The target is the biotin carboxyl carrier protein of acetyl-CoA carboxylase from Thermobifida fusca.

Target sequence: MPATRVITSPVSGHFYRRPKPDAPPFVEEGQRVEAGQTIGMVEAAKQFTEVKSVSSGTLAEFAVHDRQKLAEGDTIARIAEP

Starting antibody Fv, with VH and VL each numbered sequentially: VH: QVQLQESGPGLVKPSETLSLTCTVSGGYGSISFFNWGWIRQPPGKGLEWIGSIYQGGKTLYNPSLKSRVTISVDTSKNQFSLKMNSMTAADTAVYYCARLSEMNSPFVPGTPYYYFKYWGQGTLVTVSS VL: QSALTQPPSVSGAPGQRVAISCTGSSANIGAGNPVHWYQQLPRTAPKLLIYGGEYRASGVPDRFSGSQSGTSASLVITGLQPEDEADYFCQSKESSTNGQVFGTGTKVTVL

Backbone model:
Amino acid sequence: MPATRVITSPVSGHFYRRPKPDAPPFVEEGQRVEAGQTIGMVEAAKQFTEVKSVSSGTLAEFAVHDRQKLAEGDTIARIAEP
Amino acid sequence: QVQLQESGPGLVKPSETLSLTCTVSGGYGSISFFNWGWIRQPPGKGLEWIGSIYQGGKTLYNPSLKSRVTISVDTSKNQFSLKMNSMTAADTAVYYCARLSEMNSPFVPGTPYYYFKYWGQGTLVTVSS
Amino acid sequence: QSALTQPPSVSGAPGQRVAISCTGSSANIGAGNPVHWYQQLPRTAPKLLIYGGEYRASGVPDRFSGSQSGTSASLVITGLQPEDEADYFCQSKESSTNGQVFGTGTKVTVL
């Protein structure tokens, strides 16, 4: 069965698409990602946790907007596996 | 990029069934990974949601049309379809297919919301004798 | 199924600000359902402008902004340009059916 892997937030906090405000995003929708590749960060209590893809494939959609508040377990992105 | 193209007859007789197909190209992964919808627009008028089919096969239809509408997916052809029975002159419209994007709501936790991110060009369907 | 209410038309001169209202009820916008906005140029398909109440779609200039409060939403265009002459539709979810509902549409005329 074809499957989309869901990447979820490891903590509650604020999601960031970029490592810094003026830097390019870690990845754009439609780009290929490898397992372990950083696709974003979540900030909680001034600590940043990298969000990594759990699989290789194409980043099909982000389910959260840059700087959006999210809860632990919320979907961040969907990865379409080949 | 994701591209959608409607196909089907431009003319349908009253009481007959409309059958439209949307062919999806340029996307990644199976068409069944995403959510799809049909919207129509009578000439010179506004947009009306017809229905959607969601990941997993669940469908949801506009209550005013529900009794005569069926939306389905054919993953082997990368297509999804609209069937609408009992057409009348009031059903004359441009018909659009579209992909719905699913997002987490920042306002209502645990509740997704949907918007139409990619649209086909539309196809005019005229219902006439 | 009730539509969201928009003014039939608004107009402005180049460089001016126009605002388009989208009025719903406690069963749609007022239930916390985000409002999305679409631009439709003559004889073309609609194009997403704003989603999730306030976020601009890729490639949309920052002179387009969206907001919502209570049972209503607003699309604001600042620095109005001739190419902004189009129809604009809002969209949200109807909570009783979980279905999608569009606004009645607004024609923007650039004078």
């Amino acid at each position: 069965m074809p499957a989309t892997r869901v990447i979820t937030s490891p903590v509650s906090g604020h999601f960031y698409r970029r490592p810094k405000p003026d830097a390019p995003p870690f990845v754009e929708e439609g780009q290929r990602v490898e397992a372990g590749q950083t696709i974003g960060m979540v900030e909680a209590a001034k600590q940043f946790t990298e969000v990594k893809s759990v699989s290789s494939g194409t980043l099909a959609e982000f389910a959260v907007h840059d700087r959006q508040k999210l809860a632990e377990g919320d979907t961040i992105a969907r990865i379409a596996e080949p | 990029q994701v591209q959608l193209q409607e196909s089907g007859p431009g003319l349908v007789k009253p009481s007959e069934t409309l059958s439209l197909t949307c062919t999806v190209s340029g996307g990644y992964g199976s068409i069944s990974f995403f959510n799809w919808g049909w919207i129509r627009q009578p000439p010179g008028k506004g947009l009306e949601w017809i229905g959607s089919i969601y990941q997993g096969g669940k469908t949801l239809y506009n209550p005013s049309l529900k009794s005569r509408v069926t939306i389905s997916v054919d993953t082997s052809k990368n297509q999804f379809s609209l069937k609408m029975n009992s057409m009348t002159a009031a059903d004359t419209a441009v018909y659009y297919c579209a992909r719905l994007s699913e997002m987490n709501s920042p306002f209502v936790p645990g509740t997704p919301y949907y918007y139409f991110k990619y649209w086909g060009q539309g196809t005019l369907v005229t219902v006439s004798s | 199924q009730s539509a969201l209410t928009q003014p039939p038309s608004v107009s402005g001169a180049p460089g001016q600000r126009v605002a388009i209202s989208c009025t719903g009820s406690s069963a749609n916008i007022g239930a916390g359902n985000p409002v999305h906005w679409y631009q439709q140029l003559p004889r073309t398909a609609p194009k997403l402008l704003i989603y999730g109440g306030e976020y601009r779609a890729s490639g949309v200039p920052d002179r387009f902004s969206g907001s919502q409060s209570g049972t209503s939403a607003s699309l604001v265009i600042t620095g109005l340009q001739p190419e902004d002459e189009a129809d604009y539709f809002c969209q949200s979810k109807e909570s009783s059916t979980n279905g999608q509902v569009f606004g009645t549409g607004t024609k923007v005329t650039v004078l």

Every structure and binding outcome here is predicted by computation, and none is measured.

What happens with Y to F at position 28 and S to E at position 101, both in VH? The mutant is a far poorer predicted binder. Originally, VH Y28 rests against target G30 and T58, and VH S101 hydrogen-bonds to target E61; the mutant cannot be placed reliably. Repulsion between the glutamates is plausible, though neither swap is tested alone here.

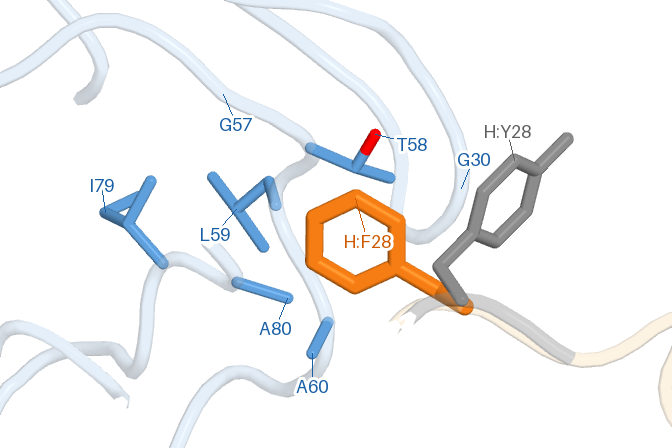
VH Y to F at position 28, overlaid on the earlier pose near target G30 and T58, with the old side chain gray, the new orange and the target blue. In every panel, a dashed line is a polar contact in that particular model; the discussion ignores those that don't recur across predictions.

How about N to V at position 104 and G to N at position 110, in VH CDR3? This is a better predicted binder, and both swaps carry forward. VH V104 keeps the backbone hydrogen bonds to target A63 and Q68 and the contact with V64, trading a hydrogen bond to T75 for packing against D74 and T75. VH N110 adds a backbone hydrogen bond to target D74. Either could explain the gain.

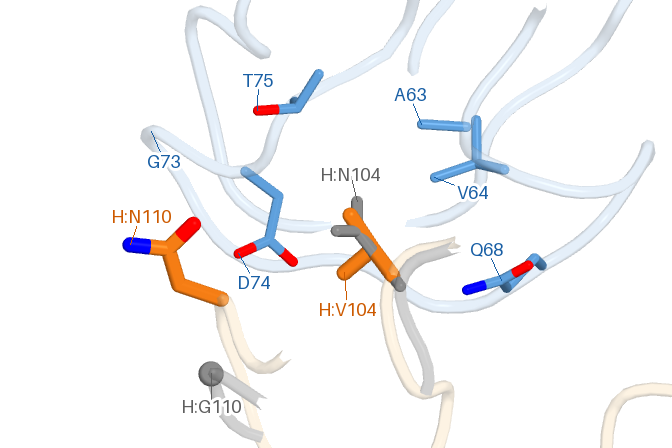
VH N to V at position 104 and G to N at position 110, beside target V64, D74 and T75.

What does Y to D at position 51, in the VL framework, do? It gives a better predicted binder, now the best design so far. Aspartate preserves the hydrogen bond to target H65, which also gains packing from VH M103 and a hydrogen bond from VH Y113. The shorter side chain may let these neighbors close in.

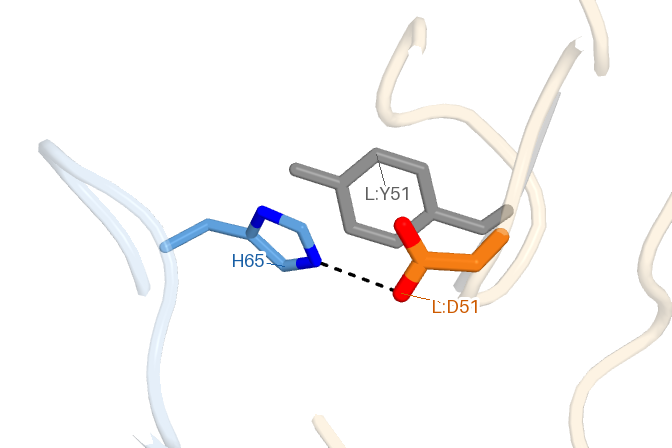
VL Y to D at position 51, beside target H65.

And F to L at position 33 with E to I at position 102, in VH? The result is a far poorer predicted binder. In CDR1, VH L33 still meets target A3 and T4 but loses A80, while reaching P2 and R78. VH I102 only grazes target R78, which the glutamate held through packing and a backbone hydrogen bond. Removing an acid beside arginine may hurt, but the swaps cannot be separated.

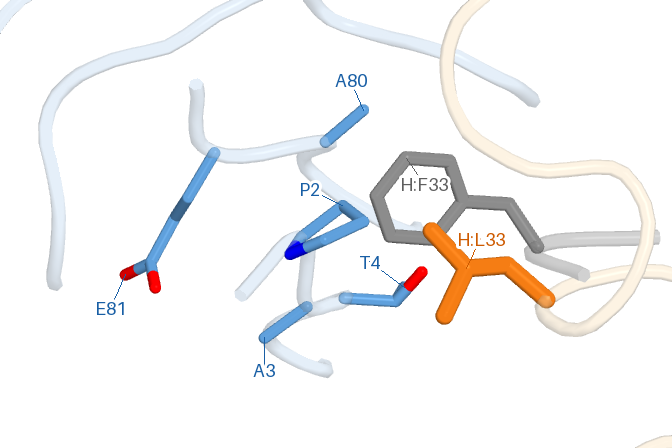
VH F to L at position 33, near target P2, A3, T4 and A80.

What comes of S to G at position 101 in VH? Predicted binding is about unchanged, so serine stays. Its hydrogen bond to target E61 disappears in the mutant, but VH K117 forms a salt bridge to that glutamate, perhaps compensating.

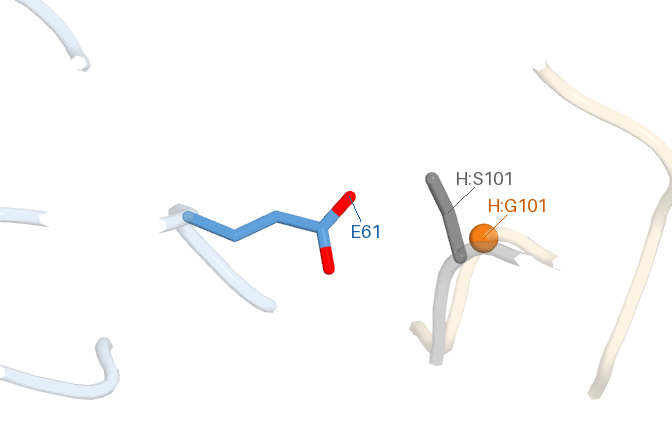
VH S to G at position 101, beside target E61.

How does N to S at position 33, in VL CDR1, fare? The mutant is a comparable predicted binder and is not kept. Neither side chain makes lasting contact with the target.

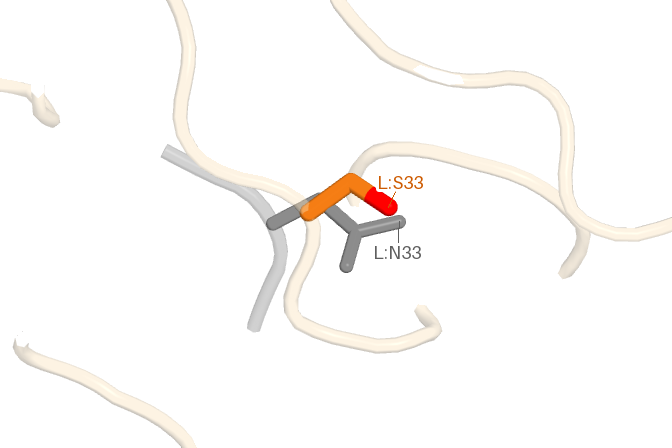
VL N to S at position 33, with no target residue near enough to draw.

What about V to Y at position 104 in VH? This makes a poorer predicted binder. Tyrosine keeps the backbone bonds and adds a hydrogen bond to target T75, but loses contact with V64, while VH E102 loses its backbone bond to target R78. The ring may be too bulky for the loop to sit as before.

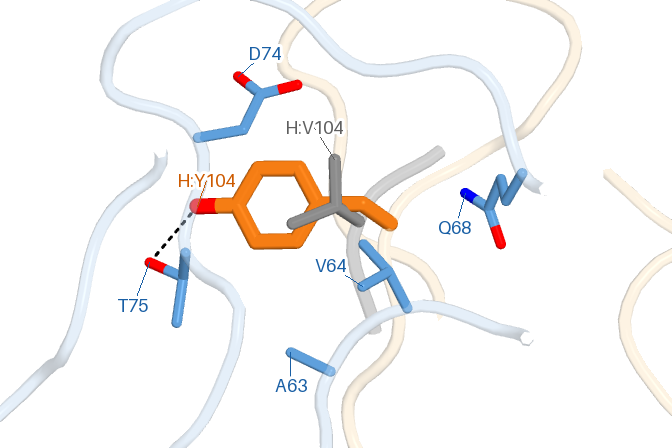
VH V to Y at position 104, among target A63, V64, D74 and T75.

What follows from S to T at position 101 and E to D at position 102, in VH? Together they yield a poorer predicted binder. VH T101 still hydrogen-bonds to target E61. VH D102 forms a salt bridge with target R78 in place of packing and a backbone bond, and VH F33 loses target A80. Glutamate's extra length may matter, though threonine could also be responsible.

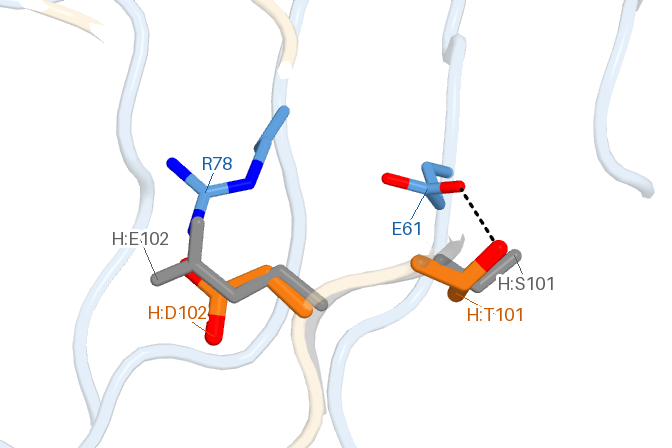
VH S to T at position 101 and E to D at position 102, beside target E61 and R78.

How do N to S at position 110 and K to N at position 117, in VH, play out? The pair makes a poorer predicted binder. VH S110 still hydrogen-bonds to target D74, but VH N117 gives up the salt bridge to target E29, and VH V104 slips off target T75. The lost charge pair is a plausible, unisolated cause.

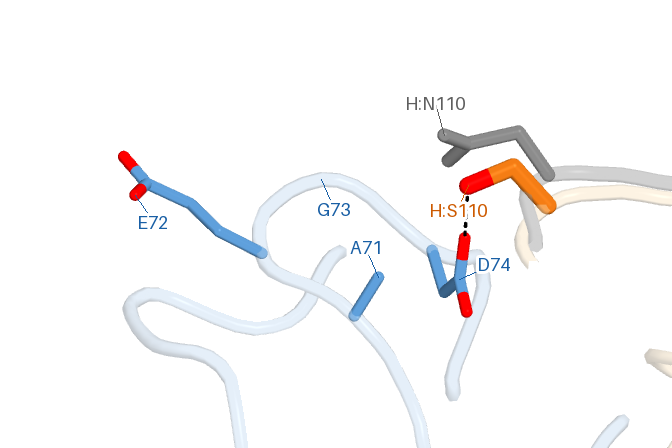
VH N to S at position 110, near target G73 and D74.

What if VH takes M to Y at position 103? It becomes a far poorer predicted binder. Methionine lies along target A63, V64 and H65, whereas tyrosine retains only H65. Next door, VH E102 loses its backbone bond to target R78, and VH V104 loses target V64 and T75, suggesting that the rigid ring dislodges this stretch.

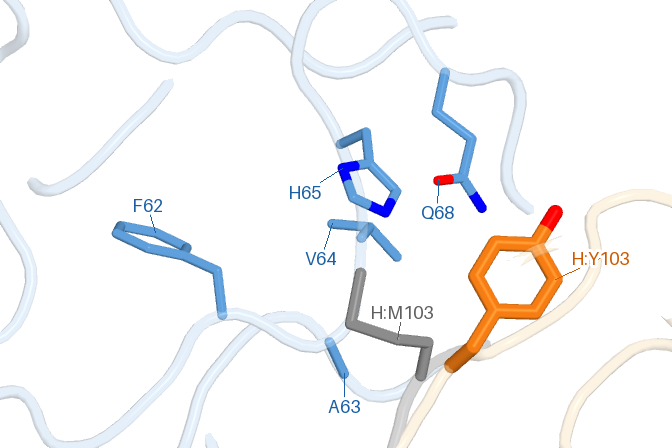
VH M to Y at position 103, near target A63, V64 and H65.

Where does Y to L at position 28, in VH CDR1, lead? To a better predicted binder, which becomes the best design so far. Tyrosine touches target E29, G30, T58 and A60, and leucine only T58 and A60. The contacts do not explain the gain.

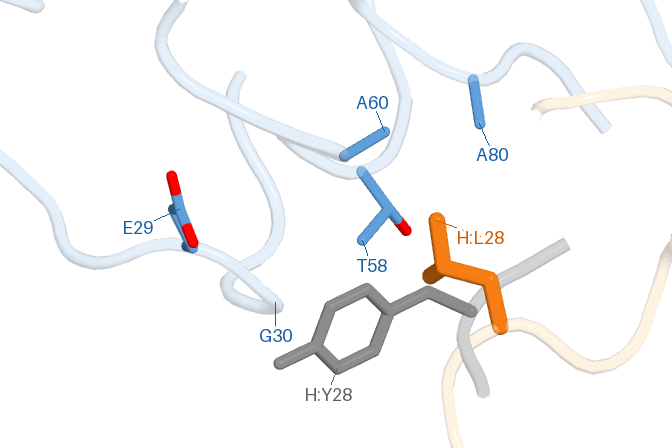
VH Y to L at position 28, near target E29, G30, T58 and A60.

How does V to F at position 104 in VH turn out? The mutant is a far poorer predicted binder. The backbone bonds survive, but packing against target V64 and D74 goes, and a new salt bridge from VH E102 to target R78 does not rescue it. As with tyrosine, the site seems ill suited to a ring.

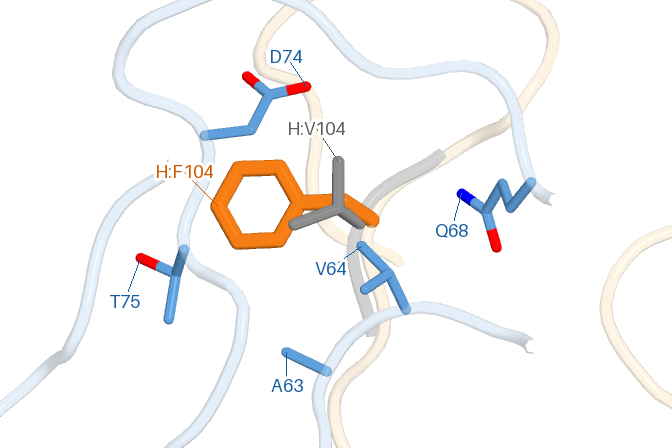
VH V to F at position 104, among target A63, V64, D74 and T75.

What is the effect of Y to Q at position 55, in VL CDR2? A poorer predicted binder results. Glutamine still touches target H65, but VH Y113 loses its hydrogen bond there, and VH P106 parts from target Q68. The aromatic ring may help position the neighboring VH loop.

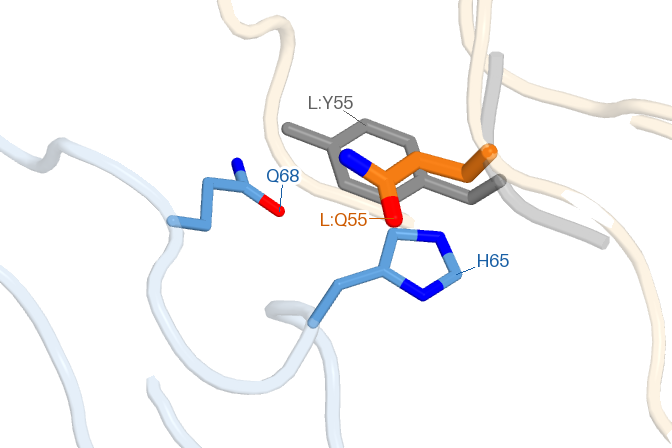
VL Y to Q at position 55, beside target H65 and Q68.

And M to R at position 103 in VH? This is a poorer predicted binder than the best design so far. Arginine adds hydrogen bonds to target H65 and the backbone of F62 and V64, but stops packing against V64. Those bonds may not repay the cost of taking a charge out of water.

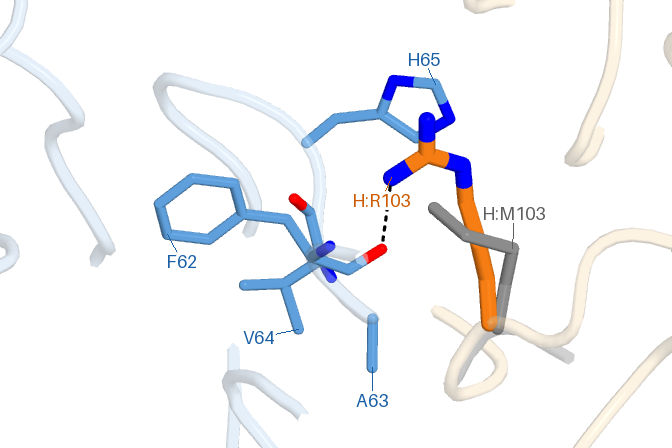
VH M to R at position 103, near target F62, V64 and H65.

What do E to V at position 102 in VH and Y to F at position 55 in VL produce? A far poorer predicted binder. VH V102 loses the backbone bond to target R78 and scarcely reaches the surface. VL F55 keeps target H65 and picks up Q68, which VH P106 loses. This echoes the isoleucine mutant at VH 102, but again a second swap clouds the cause.

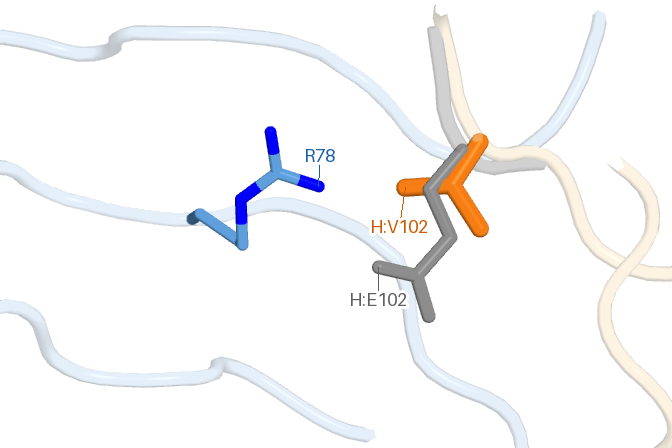
VH E to V at position 102, beside target R78.

How about S to M at position 30 and S to F at position 32, in VH CDR1? The mutant is a better predicted binder, and both swaps are kept. VH F32 settles against target P2, which serine only brushed, while VH position 30 has no lasting contact either way. VH F33 gains target E81, and VH L28 trades target T58 for E29 and G30. Aromatic rings pair well with proline, though methionine may contribute indirectly.

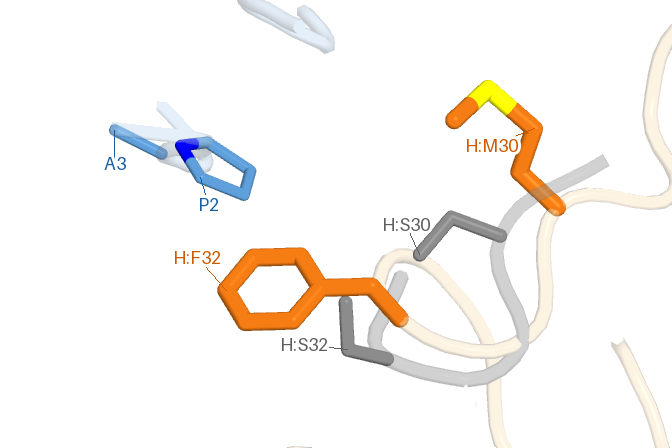
VH S to M at position 30 and S to F at position 32, with target P2 and A3.

What happens with L to F at position 28 in VH? Predicted binding stays about level, so leucine remains. Phenylalanine keeps target A60 and exchanges E29 and G30 for T58 and A80, while VH F33 loses target A3. This tolerance points toward VH E101 as the first mutant's problem, although the background differs.

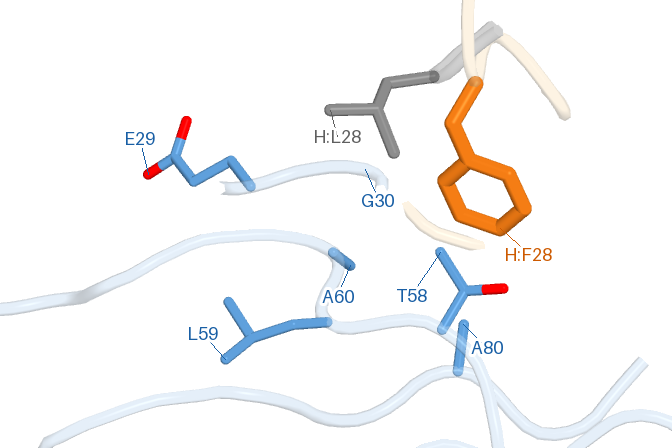
VH L to F at position 28, near target T58, A60 and A80.

The best design overall, a far better predicted binder than the start, carries VH L28, M30, F32, V104 and N110, plus VL D51: VH: QVQLQESGPGLVKPSETLSLTCTVSGGLGMIFFFNWGWIRQPPGKGLEWIGSIYQGGKTLYNPSLKSRVTISVDTSKNQFSLKMNSMTAADTAVYYCARLSEMVSPFVPNTPYYYFKYWGQGTLVTVSS VL: QSALTQPPSVSGAPGQRVAISCTGSSANIGAGNPVHWYQQLPRTAPKLLIDGGEYRASGVPDRFSGSQSGTSASLVITGLQPEDEADYFCQSKESSTNGQVFGTGTKVTVL

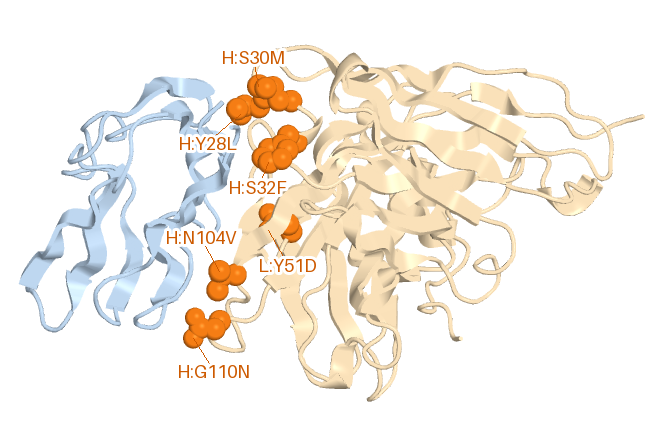
The final complex, with the target pale blue, the binder pale orange and side chains that differ from the start as orange spheres.

The predictions favor an interface built around VH CDR3. Flexible, nonpolar VH M103 covers target A63 through H65, while compact VH V104 fits against target V64, D74 and T75, anchored by backbone hydrogen bonds. Around them, VH R99 and K117 pair with target E61 and E29, VH E102 meets target R78, and VH N110 bonds to target D74. Target H65 is best served by aspartate at VL 51, tyrosine at VL 55 and a hydrogen bond from VH Y113. In VH CDR1, the predictions favor nonpolar side chains: leucine or phenylalanine at 28 near target A60, and rings at 32 and 33 by target P2.

They disfavor aromatic rings at VH 103 and 104, and arginine at 103. Less certainly, because the evidence comes from paired swaps, they argue against glutamate at VH 101 and against replacing VH E102 or K117. Extra hydrogen bonds alone do not make a better predicted binder when the close fit against target V64 is lost.